# Mutating a minibinder against a phosphatidylethanolamine-binding protein

Target, phosphatidylethanolamine-binding protein from Actinomycetes: MHARSSAFSGHTLIPDRYSYEGGNTSPPLEWSDVPAGTAELALLCEDPDAPGGTFTHWVVTGIPADVTAVEEGAAPKGSVEGRNGFGEQGWGGPRPPVGDEPHRYFFRVYAVDRPLGLGEDATADDLRAAVEGRVLAHGTLVGLFAR

Starting binder, 78 residues: SKEERYILDQLSWMLKKGKSKSSLIAFIEHMMRNVRRRLRRLREAEEESSEEEEEEEEELKKIMKMLMRLKMMVLMMN

Modelled complex:
Amino acid sequence: MHARSSAFSGHTLIPDRYSYEGGNTSPPLEWSDVPAGTAELALLCEDPDAPGGTFTHWVVTGIPADVTAVEEGAAPKGSVEGRNGFGEQGWGGPRPPVGDEPHRYFFRVYAVDRPLGLGEDATADDLRAAVEGRVLAHGTLVGLFAR
Amino acid sequence: SKEERYILDQLSWMLKKGKSKSSLIAFIEHMMRNVRRRLRRLREAEEESSEEEEEEEEELKKIMKMLMRLKMMVLMMN
């Protein structure tokens, strides 16, 4: 399973319009090679380089198995967006400390073998717990951001 | 600390952009849950602790005190 974006290449800078201060718009993503037997997809964006530990930027669940992309500024069709690290629902873009080396933003798409049962209040911890032991495949895209 | 400055800077930006009282509280509570989890992990480690672990625990307690004060300040906002 593979994840990519039309807006940036792996390990390159994420455009400012997707950053929290810039435009705070969710980036476009696409994924391929979704396994047969997939009941649901989930999407998680995290920055492990944040002070105090991993910071969550996007929690998405309930993505239908036949949905393979999302346009910028949207949630995947049929999906539910959970709570990010700002305490907000949906996408909250990068805002690393000024002067840090670029932080890594990991976009992970999980194909799971049964519905997760998560809603609008789901956190990254809820997602991680729910996918445990149920992941058929995953794809990872890494973007960079600094300010 | 760098973590304290990070939390304050994020909250300051959210205030500047007119985020709701409930959004500000949600951010602070999210940070508090993170600190509580990390404190719990340190306390559940073997009872023999290093100086580094004791310093981390004191830093986390300091961060928790700051977060509790920030939450009260936000709750008092008109």

The site is mostly loops. The binder's first helix lies against target P51, P97, R95, Y20 and E21, and its second faces target G52, G85, F86 and D125. All structures and effects here are model predictions, untested by experiment. Each variant is built on and compared with the incumbent, the best design so far.

## 1. K2Y+Y6F+D9N

Variant K2Y+Y6F+D9N is predicted to be a severely compromised binder. In the first helix, Y2 trades a salt bridge with target D100 for a hydrogen bond, F6 retains only target P51, and neutral N9 gives up the salt bridges to target R95 and R147. The pose shifts. Lost charge pairing is a plausible cause, though no mutation is isolated.

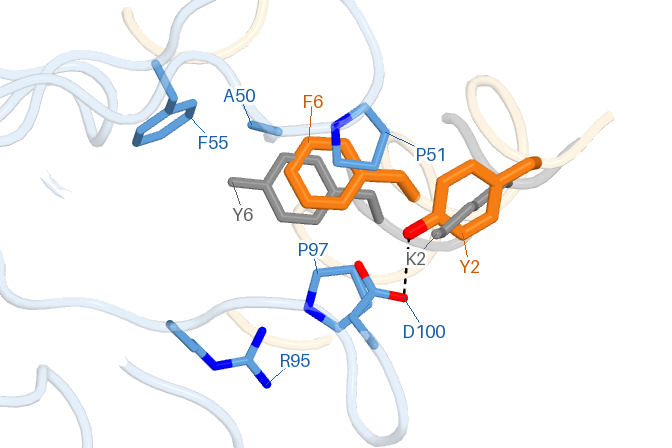
Y6F and K2Y near target P51, P97 and D100, with old side chains gray, new ones orange and target residues blue. Here and below, any dashes link polar atoms that lie close in one sampled model; a bond that most other predictions lack is treated as absent in the text.

## 2. F27L

The predicted change in binding for F27L is a large decrease. In the second helix, F27 rests against target F86, whereas leucine only grazes target G85. Hydrophobicity alone seems insufficient without the ring's reach and flat face.

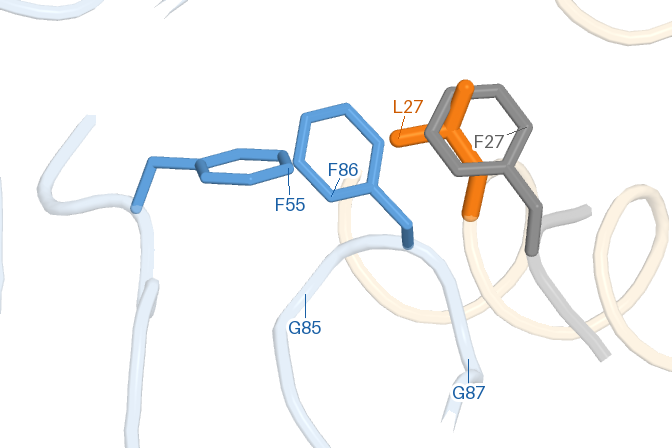
F27L with target F55, G85, F86 and G87.

## 3. E3Q+Y6F+R38D

Should E3Q+Y6F+R38D be made, recognition of the target is expected to deteriorate sharply. Q3 preserves packing on target P51 and G52, but F6 loses target A50 and P97. Short, acidic D38 drops the hydrogen bond that arginine donates to the target's G52 backbone. Either loss could contribute.

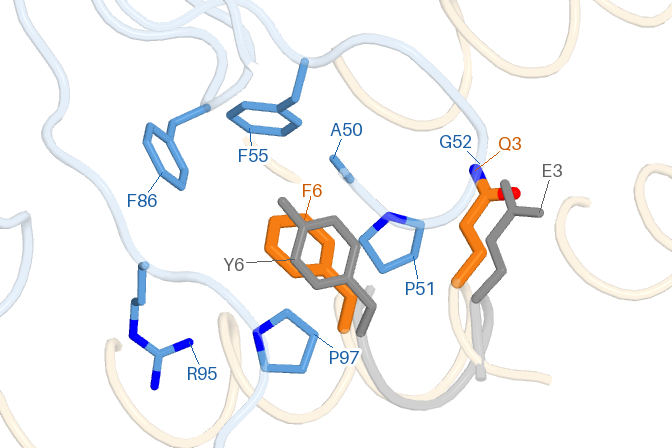
Y6F and E3Q near target A50, P51, G52, F55 and P97.

## 4. K19V

Variant K19V is modelled as a weaker binder. K19, in the loop between the helices, forms a salt bridge with target E88. Valine is short and uncharged and hardly reaches that residue, which likely explains the decline.

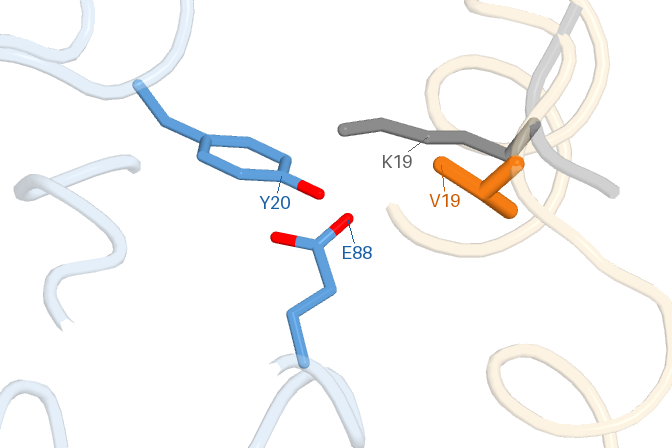
K19V with target Y20 and E88.

## 5. E3M+D9R+H30R

For E3M+D9R+H30R, computed binding falls steeply. No reliable pose emerges, so the new contacts are unknown. The old side chains meet target P51 and G52 (E3), R95 and R147 (D9), and G85 (H30). Placing R9 against two target arginines is a likely liability.

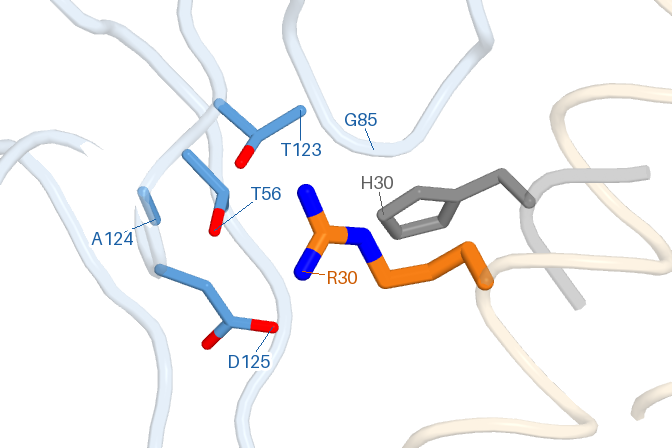
H30R near target T56, G85 and D125.

## 6. W13F

With W13F, recognition is predicted to continue essentially unaltered. The smaller ring in the first helix still lies against target Y20, E21 and R95, suggesting that tryptophan's bulk is dispensable. Elsewhere, target F55 exchanges binder Y6 for F27 and H30. The incumbent keeps W13.

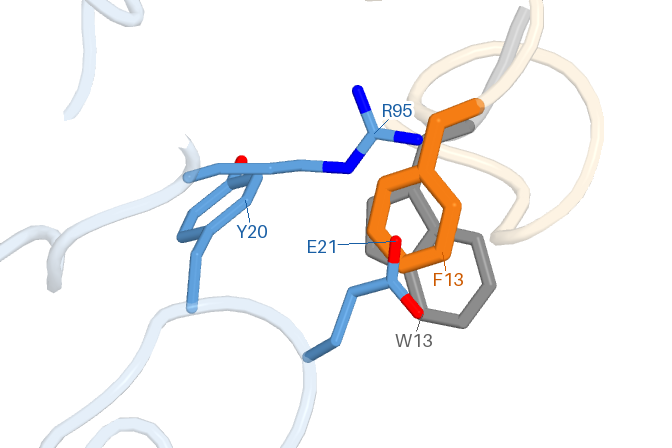
W13F with target Y20, E21 and R95.

## 7. Y6D+A26I+R37F

Variant Y6D+A26I+R37F is predicted to bind far more poorly, and cannot be placed with confidence. It replaces the ring covering target P51 and P97 with a charge, adds bulk near target G87, and removes the partner of target D125. Their separate costs are unknown.

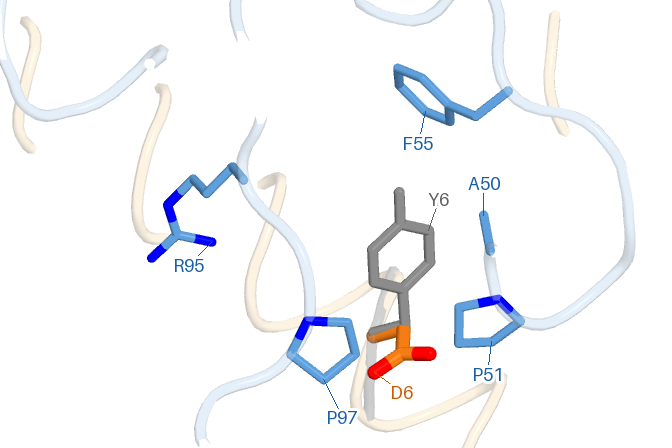
Y6D, overlaid on the incumbent's pose, near target A50, P51, F55 and P97.

## 8. K2T+E3Y+K19R

The expected effect of K2T+E3Y+K19R on binding is a decrease. The pose shifts, and Y3 leaves target P51 and G52 to hydrogen-bond with the target's V98 backbone. T2 loses the salt bridge to target D100, and R19, although still positive, loses that to target E88. One new hydrogen bond apparently cannot compensate.

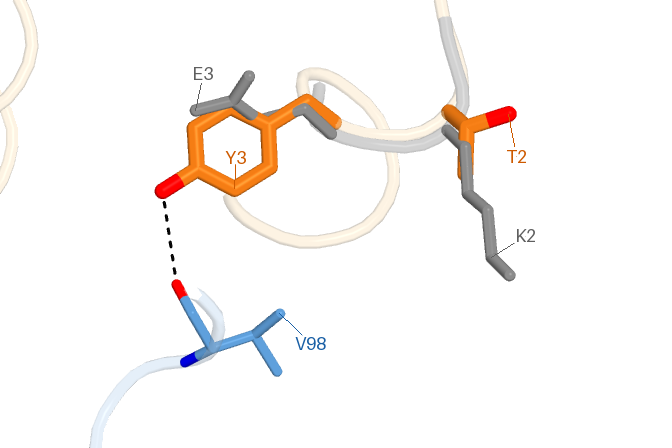
E3Y and K2T with target V98, the old binder overlaid on the new pose.

## 9. D9R+N34D+R38Y

Should D9R+N34D+R38Y be made, predicted recognition deteriorates greatly, leaving no dependable pose. Charge reversal beside target R95 and R147 is again suspect. However, D34 also adds an acid near target G52, and Y38 removes the arginine bonded to that glycine's backbone.

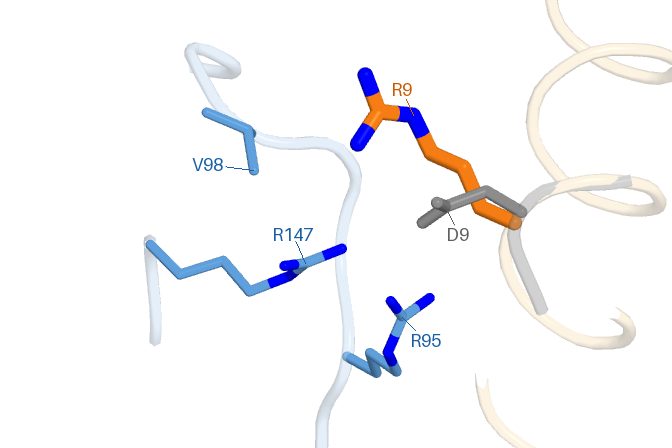
D9R, overlaid on the incumbent's pose, near target R95, V98 and R147.

## 10. F27D

Variant F27D behaves in the model as a badly compromised binder with no settled pose. Aspartate puts a charge where a ring lay against target F86. Together with F27L, this suggests that the position needs a large nonpolar surface.

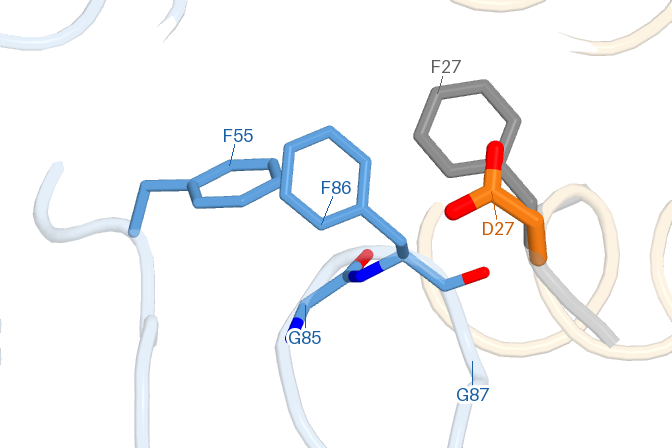
F27D, overlaid on the incumbent's pose, near target F55, G85 and F86.

## 11. E3Q+D9L+W13L

Predicted binding for E3Q+D9L+W13L drops heavily, and the placement is uncertain. Q3 neutralizes the acid beside target P51, L9 cannot pair with target R95 or R147, and L13 removes the ring against target Y20. The latter two are chemically more drastic, but neither is tested alone.

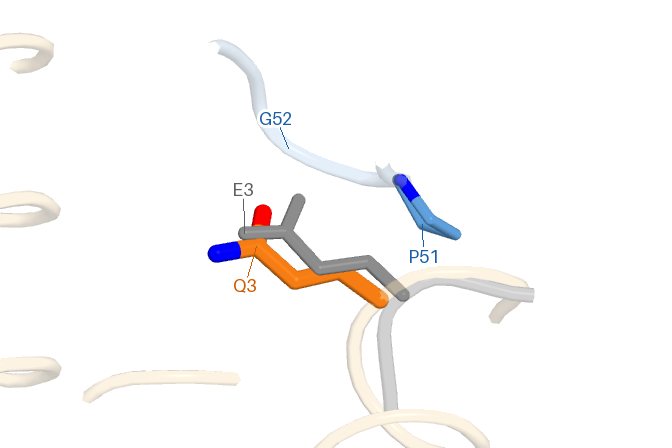
E3Q, overlaid on the incumbent's pose, near target P51 and G52.

## 12. Q10R

If Q10R is introduced, recognition is expected to suffer severely. No trustworthy pose remains. Q10, in the first helix, lies against target R95 and hydrogen-bonds to it. Arginine cannot accept that bond through its side chain and probably repels R95.

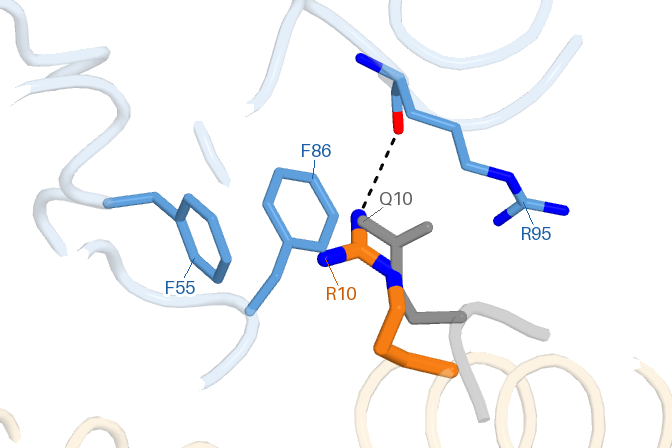
Q10R near target F55, F86 and R95.

## 13. D9E

Variant D9E is computed to be a poorer binder. Both salt bridges, to target R95 and R147, survive, while a backbone hydrogen bond to R95 disappears. W13F loses that bond without penalty, so the contacts do not fully explain this result. The longer acid may simply fit less well.

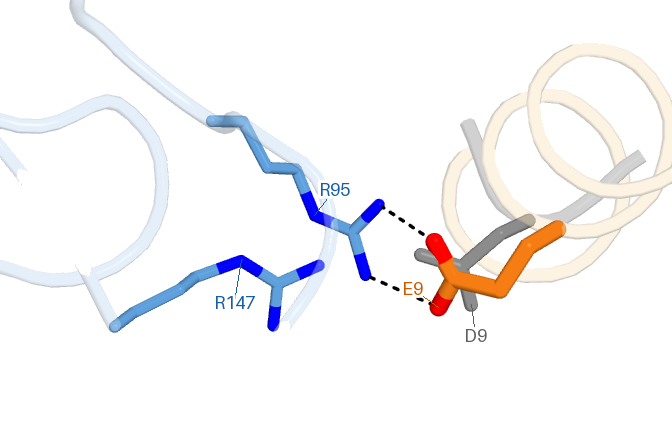
D9E with target R95 and R147.

## 14. H30F

The predicted change in binding for H30F is an increase. Histidine in the second helix meets only target G85, while phenylalanine also covers target F55 and T56. Binder F27 and M31 join it on F55, and N34 gains a hydrogen bond to the target's G52 backbone. This hydrophobic cluster appears to outweigh Y6's lost contacts with target A50 and F55, and D9's lost backbone bond. H30F becomes the incumbent.

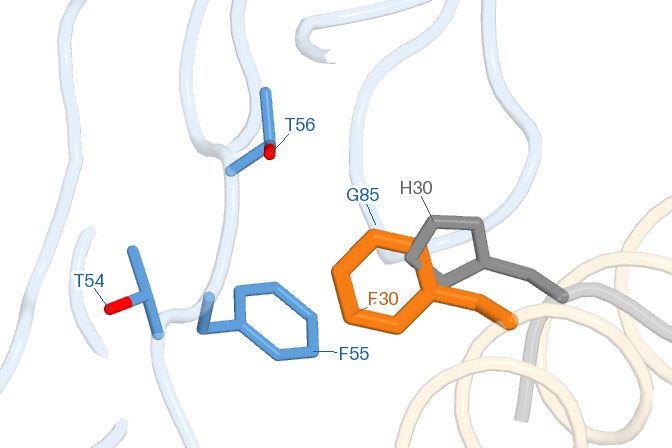
H30F with target T54, F55, T56 and G85.

## 15. Y6S+K19S+F30G

Should Y6S+K19S+F30G be made, modelled recognition worsens drastically. The binder adopts a different pose, with S6 leaving target P51 and P97 for T12 and L13. S19 loses target E88, and G30 has no side chain to cover target F55. Removing three anchors together probably explains the move.

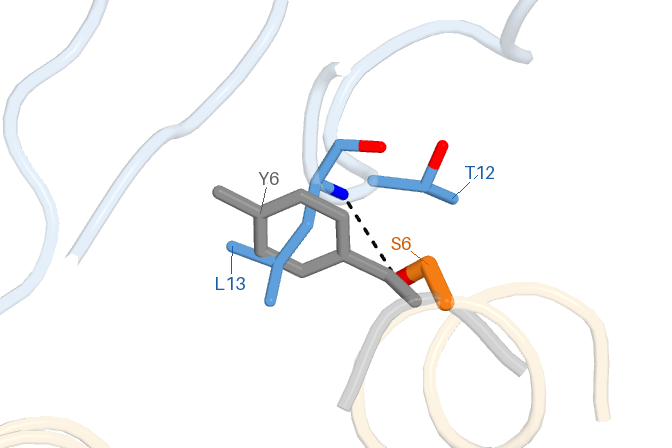
Y6S with target T12 and L13, the old binder overlaid on the new pose.

## 16. W13Y+S22R+A26G

Variant W13Y+S22R+A26G is predicted to be an improved binder. Y13 keeps the contacts with target Y20, E21 and R95. In the second helix, G26 eases away from target G87. Where S22 had no stable contact, R22 forms a salt bridge with target D121 and lies against target R83, despite their like charges. The bridge may drive the gain, but it is not isolated. All three mutations join F30 in the incumbent.

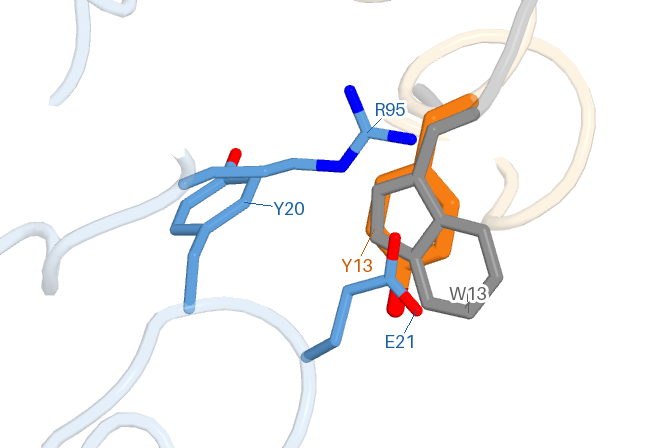
W13Y with target Y20, E21 and R95.

## 17. L11F+S23A+E48V

For L11F+S23A+E48V, the model predicts no appreciable change in binding. Binder positions 11 and 48 make no lasting target contact before or after. S23 only brushes target F86, G87 and E88, while A23 settles against E88, a contact that seems to add little. The incumbent stays.

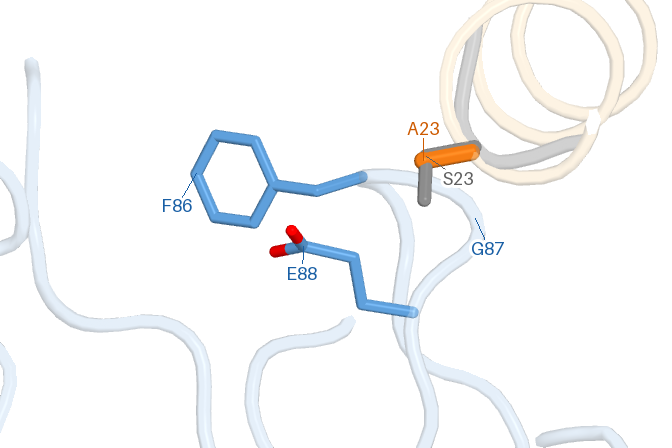
S23A with target F86, G87 and E88.

## The final design

The best design carries W13Y+S22R+A26G+H30F: SKEERYILDQLSYMLKKGKSKRSLIGFIEFMMRNVRRRLRRLREAEEESSEEEEEEEEELKKIMKMLMRLKMMVLMMN

Its interface is modelled with confidence, and its predicted binding is far better than that of the starting design.

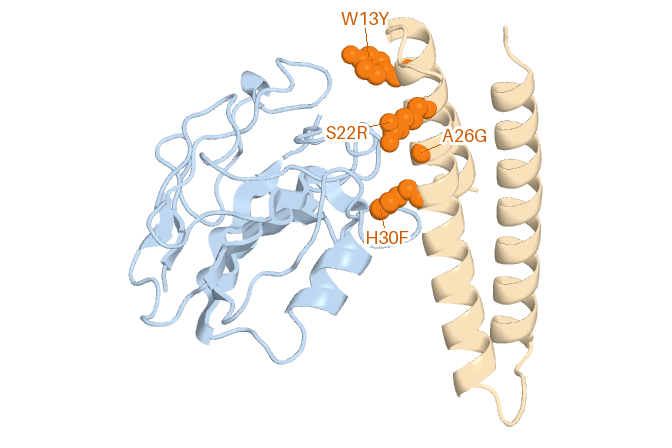
The final complex, with the target pale blue, the binder pale orange and side chains that differ from the start as orange spheres.

## What this target wants

The predictions favor phenylalanine at binder positions 27 and 30, covering target F55, T56, G85 and F86 with help from M31. Position 13 accommodates tryptophan, phenylalanine or tyrosine against target Y20, E21 and R95.

Around these rings, they favor matched polar partners: aspartate at 9 for target R95 and R147, glutamine at 10 for target R95, and lysine at 19 for target E88. Evidence from combined mutations also supports arginine at 22 for target D121, and retaining Y6 on the target's prolines, K2 for target D100, R37 for target D125 and R38 for the target's G52 backbone.

The changes to avoid, by these predictions, are shrinking or charging position 27, placing positive charge opposite target R95, and stripping several anchors at once. Even a swap that preserves charge, such as D9E, can lower predicted binding.